Scientist: The target is a zinc-ribbon domain-containing protein from Bacillota, possibly just one domain of it, and the binder is a nanobody.

Target sequence: ELAKEWSANNVRKADEVLPTSSSRVKWVCPTCRGEYYAAIRDRKVGDDACPYCKNDKVLPGFNSLKVRQPELVEREWCYPENILIGVYPDQILESYPGQAWWKCPTCKRKYLMSVKDRLMKQKRGHVACPQCRGRRRVRSFWV

Starting nanobody: QVQLQESGGGLVQPGGSLRLSCAASGTTEILYAMGWYRQAPGKERELVASIFPKGETKYAESVEGRFTISRDNVKNTLYLQMNSLKPEDTAMYYCRDFATDSWGQGTQVTVSS

Predicted structure:
């Protein structure tokens, strides 16, 4: 049953190992096709072990911020500023706690806010841009 | 290179139904996260429905309850079932793959008596 999720890239075949083995081998998720390592003994038939489907780990093109929030990224992500701080929308989850630069679609000012907080504002229907919310001073990228 | 082709648009009376299709080619991979957009003349393109890897769907408020997005992973085809159509649904409809940012060329939907 679990042998269907065994990666062809493993050195050993699925029928060459014991199900109680502590060896970490490569698996292929049937849902997202992502590859990941897990110990054989830790796999159970029917469990959801894929770290990408559980949103524990990013798989570019599947569960990243870019894929999950394509409108937000297209309209508001400040690519030059975020490249300089090493934050890429296809390399992070929606839950990423680190800060990123955003561009307000209304006033066009740029501001710094964590990805997690920006999405919480969207979920709650709150205005995220500090300038538009209450005339807060917008933090400049070039401070 | 992923190529997307929409079909199923046309002229329909208010209250009618249409089913749009978006066939994907140029890849053997399943396209897990996709959406339908529409653009009426003089307006910005807007996302009206999206579908994600585990079948989660999201809809714009203006179409919720009337439109249903679905996909057939065997045919690699995305669908939009549009019921109870209104004149304000008149637009060019596009499909998009979120991972590759690929777009179709669009299919026109016109709701008019």
């Amino acid at each position: 049953e679990l042998a269907k999720e065994w990666s062809a890239n493993n050195v050993r075949k699925a029928d060459e190992v014991l199900p109680t083995s502590s060896s970490r081998v490569k698996w292929v998720c049937p849902t997202c096709r992502g590859e990941y390592y897990a110990a054989i003994r830790d796999r159970k038939v029917g469990d959801d072990a894929c770290p990408y489907c559980k949103n524990d780990k990013v798989l570019p093109g599947f569960n990243s911020l870019k894929v999950r929030q394509p409108e937000l990224v297209e309209r508001e992500w400040c690519y030059p500023e975020n490249i300089l701080i090493g934050v890429y929308p296809d390399q992070i989850l929606e839950s990423y706690p680190g800060q990123a630069w955003w561009k307000c679609p209304t006033c066009k000012r740029k501001y710094l806010m964590s990805v997690k907080d920006r999405l919480m504002k969207q979920k709650r229907g709150h205005v995220a841009c500090p300038q538009c919310r209450g005339r807060r001073r917008v933090r400049s990228f070039w401070v | 290179q992923v190529q997307l082709q929409e079909s199923g648009g046309g002229l329909v009376q208010p209250g009618g139904s249409l089913r749009l299709s978006c066939a994907a080619s140029g890849t053997t991979e399943i396209l897990y996260a996709m959406g339908w957009y529409r653009q009426a003349p003089g307006k910005e393109r807007e996302l009206v429905a999206s579908i994600f890897p585990k079948g989660e769907t999201k809809y714009a408020e203006s179409v919720e309850g009337r439109f249903t997005i679905s996909r057939d992973n065997v045919k690699n085809t995305l669908y939009l079932q549009m019921n109870s159509l209104k004149p304000e649904d008149t637009a060019m409809y596009y499909c998009r793959d979120f991972a590759t940012d690929s777009w179709g060329q669009g299919t026109q939907v016109t709701v008019s008596s």

Where do they meet?

Colleague: On target helices bearing K66, V67, R68, P70, E71, E74 and R75, beside a patch that includes C32, C53, G61 and F62. Binding effects and structures alike are evaluated by computer, not measured. Numbering runs sequentially along each chain, without an antibody scheme.

Scientist: With the start as the parent sequence, what does I30->P + F98->L do?

Colleague: It is predicted to destabilize the complex. Binder I30 in CDR1 has no steady partner, while F98 in CDR3 rests against target P70. The variant cannot be placed reliably, so its contacts are unknown, and neither substitution can be blamed alone. Both are dropped.

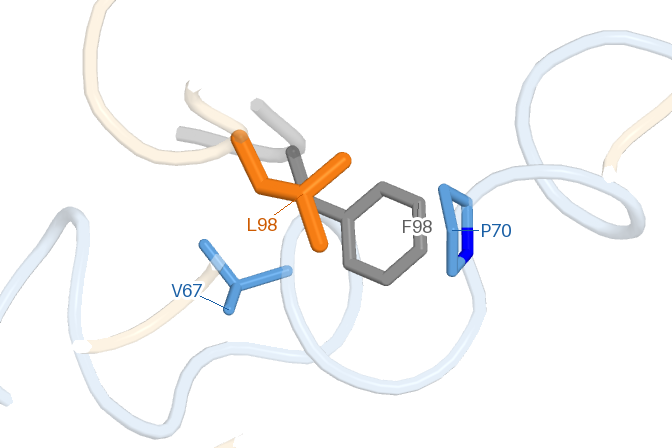
Binder F98->L near target V67 and P70, with the old side chain gray, the new one orange and target residues blue. The close-ups each come from a single predicted structure, whose polar contacts are dashed; the discussion ignores those that don't recur across predictions.

Scientist: What about Y32->D?

Colleague: Computed binding goes down, so tyrosine stays. This CDR1 ring lies against target C32 and F62. The aspartate variant has no dependable pose, but a small charged group is probably a poor match for that nonpolar patch.

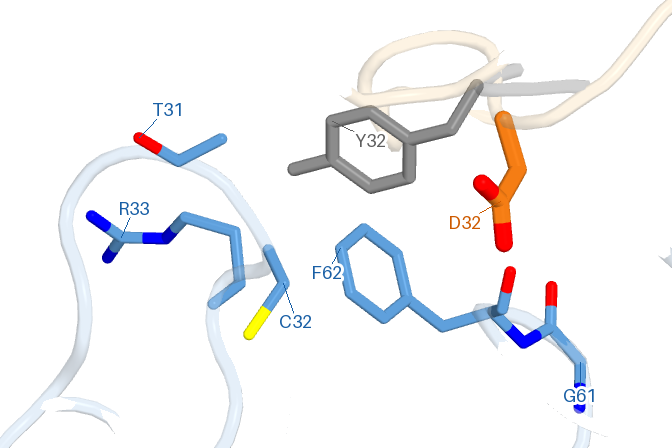
Binder Y32->D, overlaid on the parent pose, near target C32 and F62.

Scientist: And F52->K + K54->R, in CDR2?

Colleague: The pair is expected to hurt and is set aside. Binder F52 leans on target R68, and binder K54 on target C53. Lysine at 52 would replace an aromatic face with a positive charge beside arginine. Repulsion is plausible, though the variant's placement is uncertain and either substitution could be responsible.

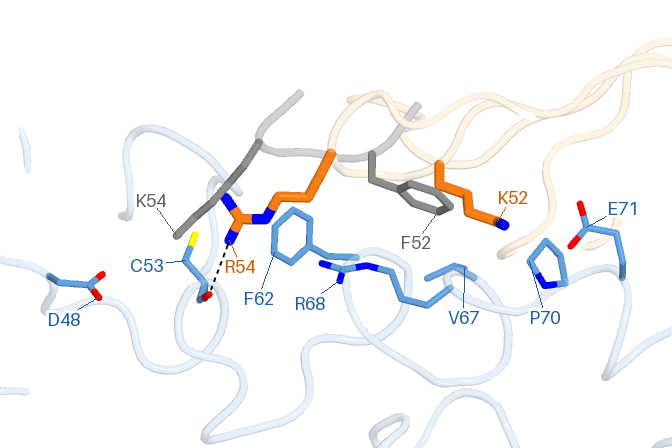
Binder F52->K + K54->R, with target C53, F62 and R68.

Scientist: How does Y32->W + A33->K fare?

Colleague: It is predicted to be harmful, leaving the parent sequence unchanged. Binder Y32 covers target C32 and F62, and little A33 beside it meets target V67. Enlarging both CDR1 residues may crowd the interface, but there is no trustworthy pose to confirm that.

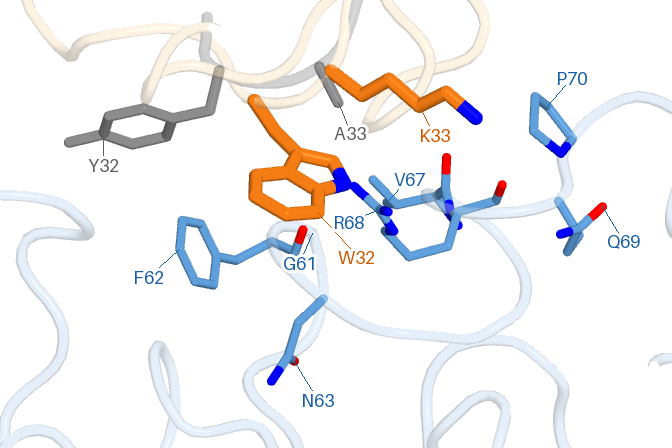
Binder Y32->W + A33->K, overlaid on the parent pose, near target F62 and V67.

Scientist: What happens with R96->V?

Colleague: It is predicted to destabilize the complex and is not kept. Binder R96 in CDR3 forms salt bridges with target E71 and E74. The variant's geometry is unresolved, but short, neutral valine cannot pair with those acids, which likely explains the loss.

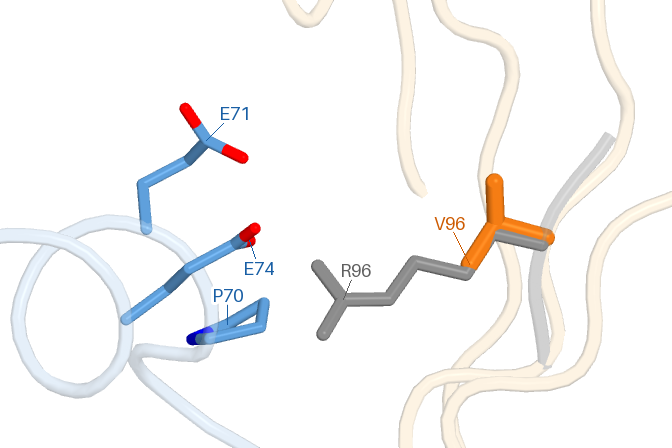
Binder R96->V, overlaid on the parent pose, near target E71 and E74.

Scientist: And P53->A?

Colleague: Computed binding goes up sharply, and this variant becomes the parent sequence. Both proline and alanine at this CDR2 position touch target F62, so the contacts do not explain the gain. Removing proline's ring frees the backbone and might let the loop settle more comfortably.

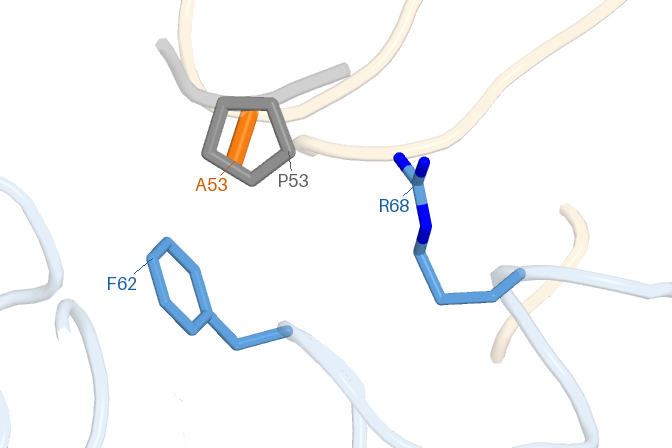
Binder P53->A beside target F62 and R68.

Scientist: On that background, what does F52->R + F98->L do?

Colleague: It is expected to hurt badly and is discarded. In the parent sequence, binder F52 lies along target R68, and binder F98 now contacts target V67 as well as P70. No reliable arrangement emerges for the variant. Losing either ring could matter, as could putting arginine next to arginine.

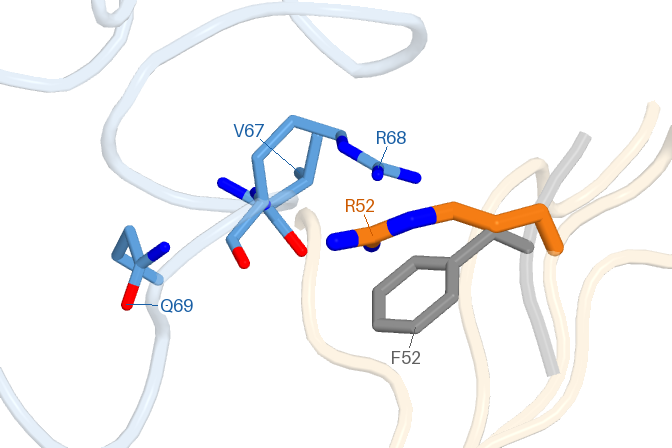
Binder F52->R, overlaid on the parent pose, near target V67, R68 and Q69.

Scientist: What about A53->D + F98->L?

Colleague: That is predicted to be very harmful, so the parent sequence stands. Aspartate would bring charge to where binder A53 meets target F62, while leucine reshapes the surface facing target V67 and P70. Either could be costly, and the new contacts cannot be established.

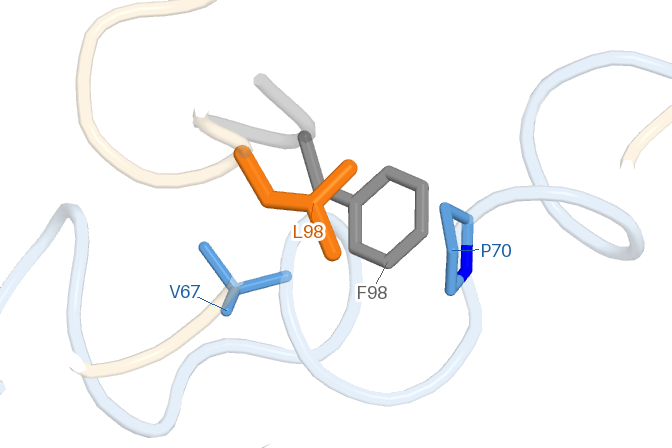
Binder F98->L beside target V67 and P70.

Scientist: How about Y32->F + K58->R?

Colleague: Together they are predicted to stabilize the complex, and both enter the parent sequence. Binder F32 keeps the contacts with target C32 and F62 without the hydroxyl. In CDR2, R58 sits near the like charge of target R68, as lysine does, but adds a hydrogen bond to its backbone and touches target W142. Elsewhere, binder I30 picks up target R33, while binder A99 leaves target G61. This variant alone cannot divide the credit.

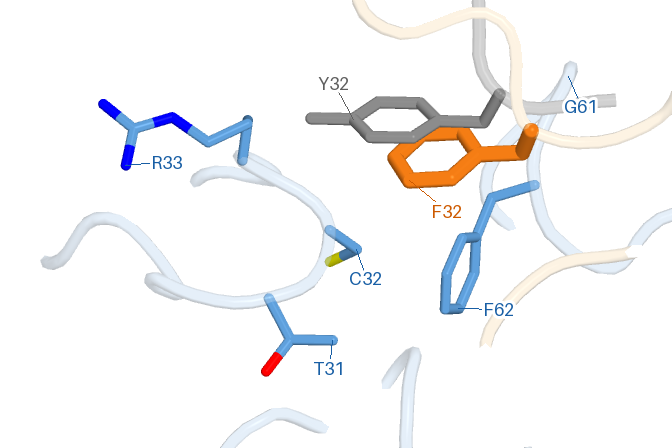
Binder Y32->F among target C32, R33, G61 and F62.

Scientist: What comes of I30->P + A33->G?

Colleague: The pair is expected to help and is carried forward. Binder P30 keeps isoleucine's contact with target R33, whereas binder G33 only grazes target V67, alanine's partner. Binder A99 regains target G61, and binder F98 loses target V67. Proline restricts a backbone and glycine loosens it, so CDR1 may adopt a more suitable shape, though their separate effects are unknown.

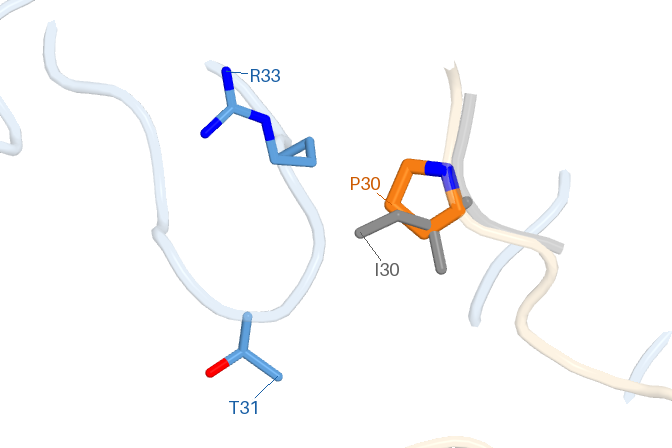
Binder I30->P near target T31 and R33.

Scientist: And R96->I?

Colleague: Computed binding goes down steeply, so arginine stays. The salt bridges to target E71 and E74 vanish, and isoleucine finds no lasting partner. The nanobody also shifts, and its framework Y37 loses both its hydrogen bond and its packing with target E71. Taken with the valine variant, this suggests that the acidic patch needs a long, positive side chain to anchor the pose.

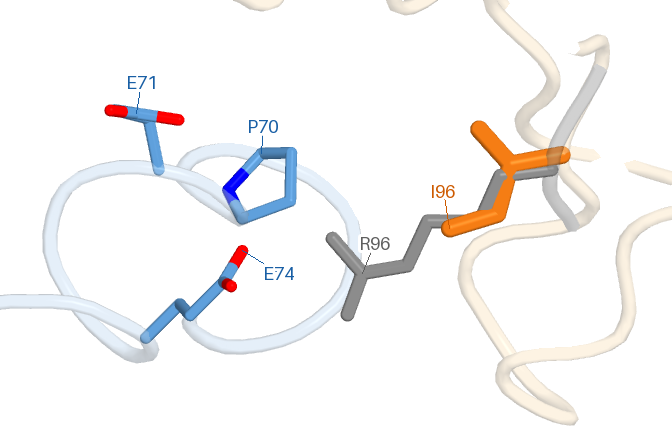
Binder R96->I with target P70, E71 and E74.

Scientist: What does F98->L + D101->S do in CDR3?

Colleague: It is predicted to destabilize the complex greatly, and neither substitution is kept. Binder L98 still touches target P70 and adds V67, but serine hardly reaches target K66, where D101 forms a salt bridge. Target E71 also loses its contacts with binder Y37 and its salt bridge with binder R96. New contacts, including a salt bridge from binder R58 to target E94, apparently fail to compensate. Every variant containing F98->L fares worse, but none isolates it.

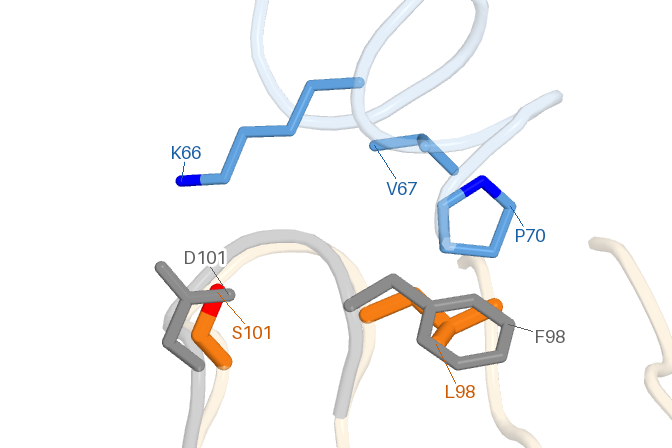
Binder F98->L + D101->S near target K66, V67 and P70.

Scientist: What about the reversal F32->Y?

Colleague: It is expected to hurt, so phenylalanine remains. Tyrosine keeps the contacts with target C32 and F62 and even adds a hydrogen bond to the backbone of C32. Perhaps that bond does not repay the cost of taking the hydroxyl out of water. Here the predicted preference for phenylalanine is seen on its own.

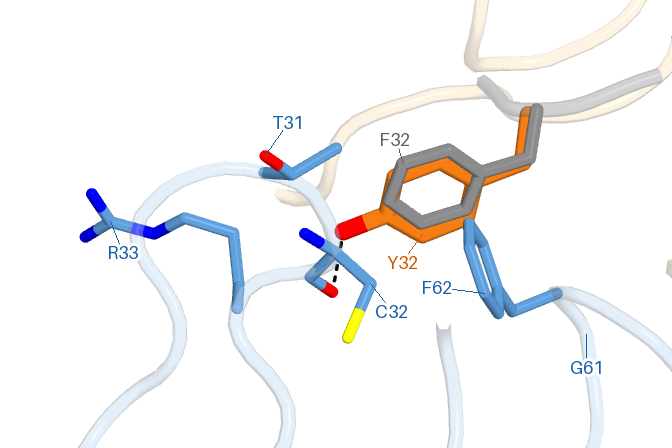
Binder F32->Y beside target C32 and F62.

Scientist: And R58->K?

Colleague: Computed binding goes down, and the parent sequence keeps arginine. Binder R58 hydrogen-bonds to the backbone of target R68 and now rests against target V143. Lysine loses both contacts while remaining near R68's positive charge, although framework R45 of the binder gains a salt bridge with target E74. Arginine's reach and broad hydrogen-bonding tip seem to supply something that charge alone does not.

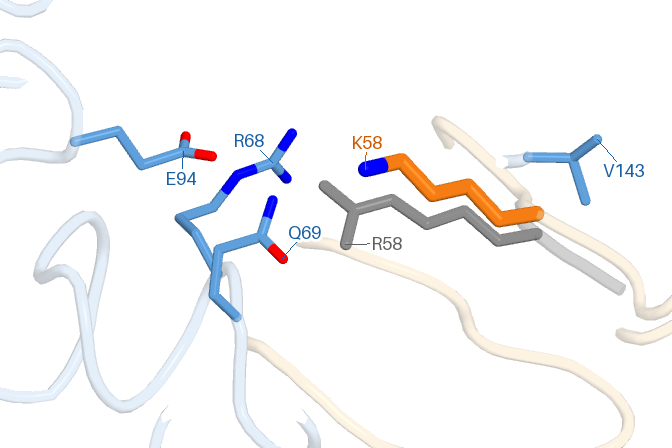
Binder R58->K with target R68, E94 and V143.

Scientist: How does K54->I + R58->N fare?

Colleague: This pair is predicted to be very harmful and is dropped. In the parent sequence, binder K54 touches target C53 and hydrogen-bonds to its backbone, while binder R58 engages target R68 and V143. The variant has no clear placement. Isoleucine's side chain cannot hydrogen-bond and asparagine may be too short, so either could contribute.

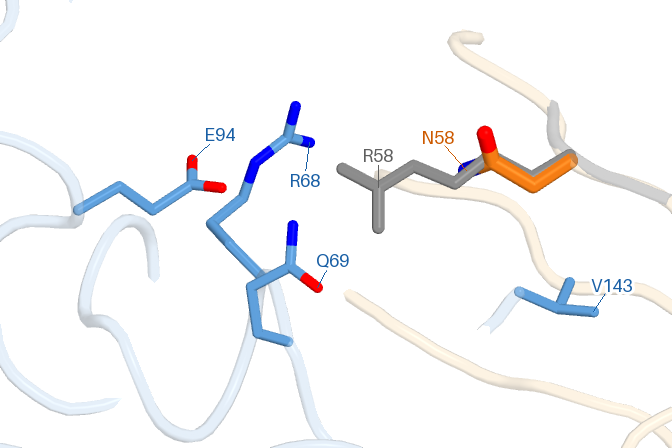
Binder R58->N, overlaid on the parent pose, near target R68 and V143.

Scientist: Which design comes out best overall?

Colleague: The one carrying I30->P + Y32->F + A33->G + P53->A + K58->R. Its predicted binding is far better than the start's, and its interface is modelled with confidence.

Final nanobody: QVQLQESGGGLVQPGGSLRLSCAASGTTEPLFGMGWYRQAPGKERELVASIFAKGETRYAESVEGRFTISRDNVKNTLYLQMNSLKPEDTAMYYCRDFATDSWGQGTQVTVSS

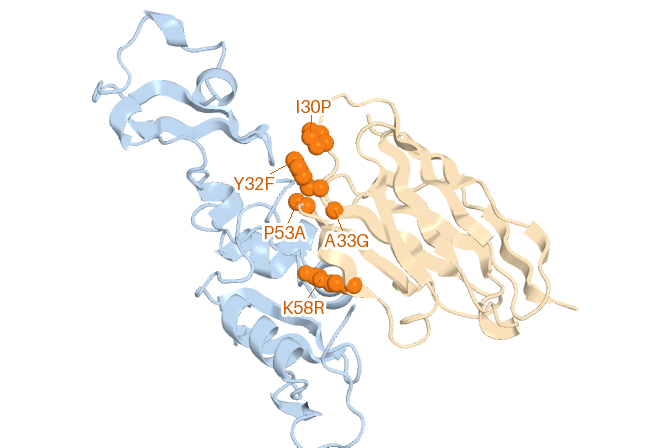
The whole final complex, with the target pale blue, the binder pale orange and the side chains that differ from the start as orange spheres.

Scientist: So what does this target want from a binder?

Colleague: The predictions favor arginine at binder 96 against target E71 and E74, and arginine at 58 reaching the backbone of target R68. Around target F62 they favor nonpolar side chains: phenylalanine at binder 32 and alanine at 53. Binder P30 and G33 are favored as a pair. The modelled framework also takes part, with Y37 and L47 on target E71 and E44 paired with target R75, though no substitution probes those positions.

The predictions argue against branched nonpolar residues at binder 96, aspartate or tyrosine at 32, proline at 53 and lysine at 58. Less certainly, because the evidence comes from paired substitutions, they favor keeping the binder's aromatic F52 and F98 and its charged K54 and D101, and avoiding charge at 33, 52 and 53.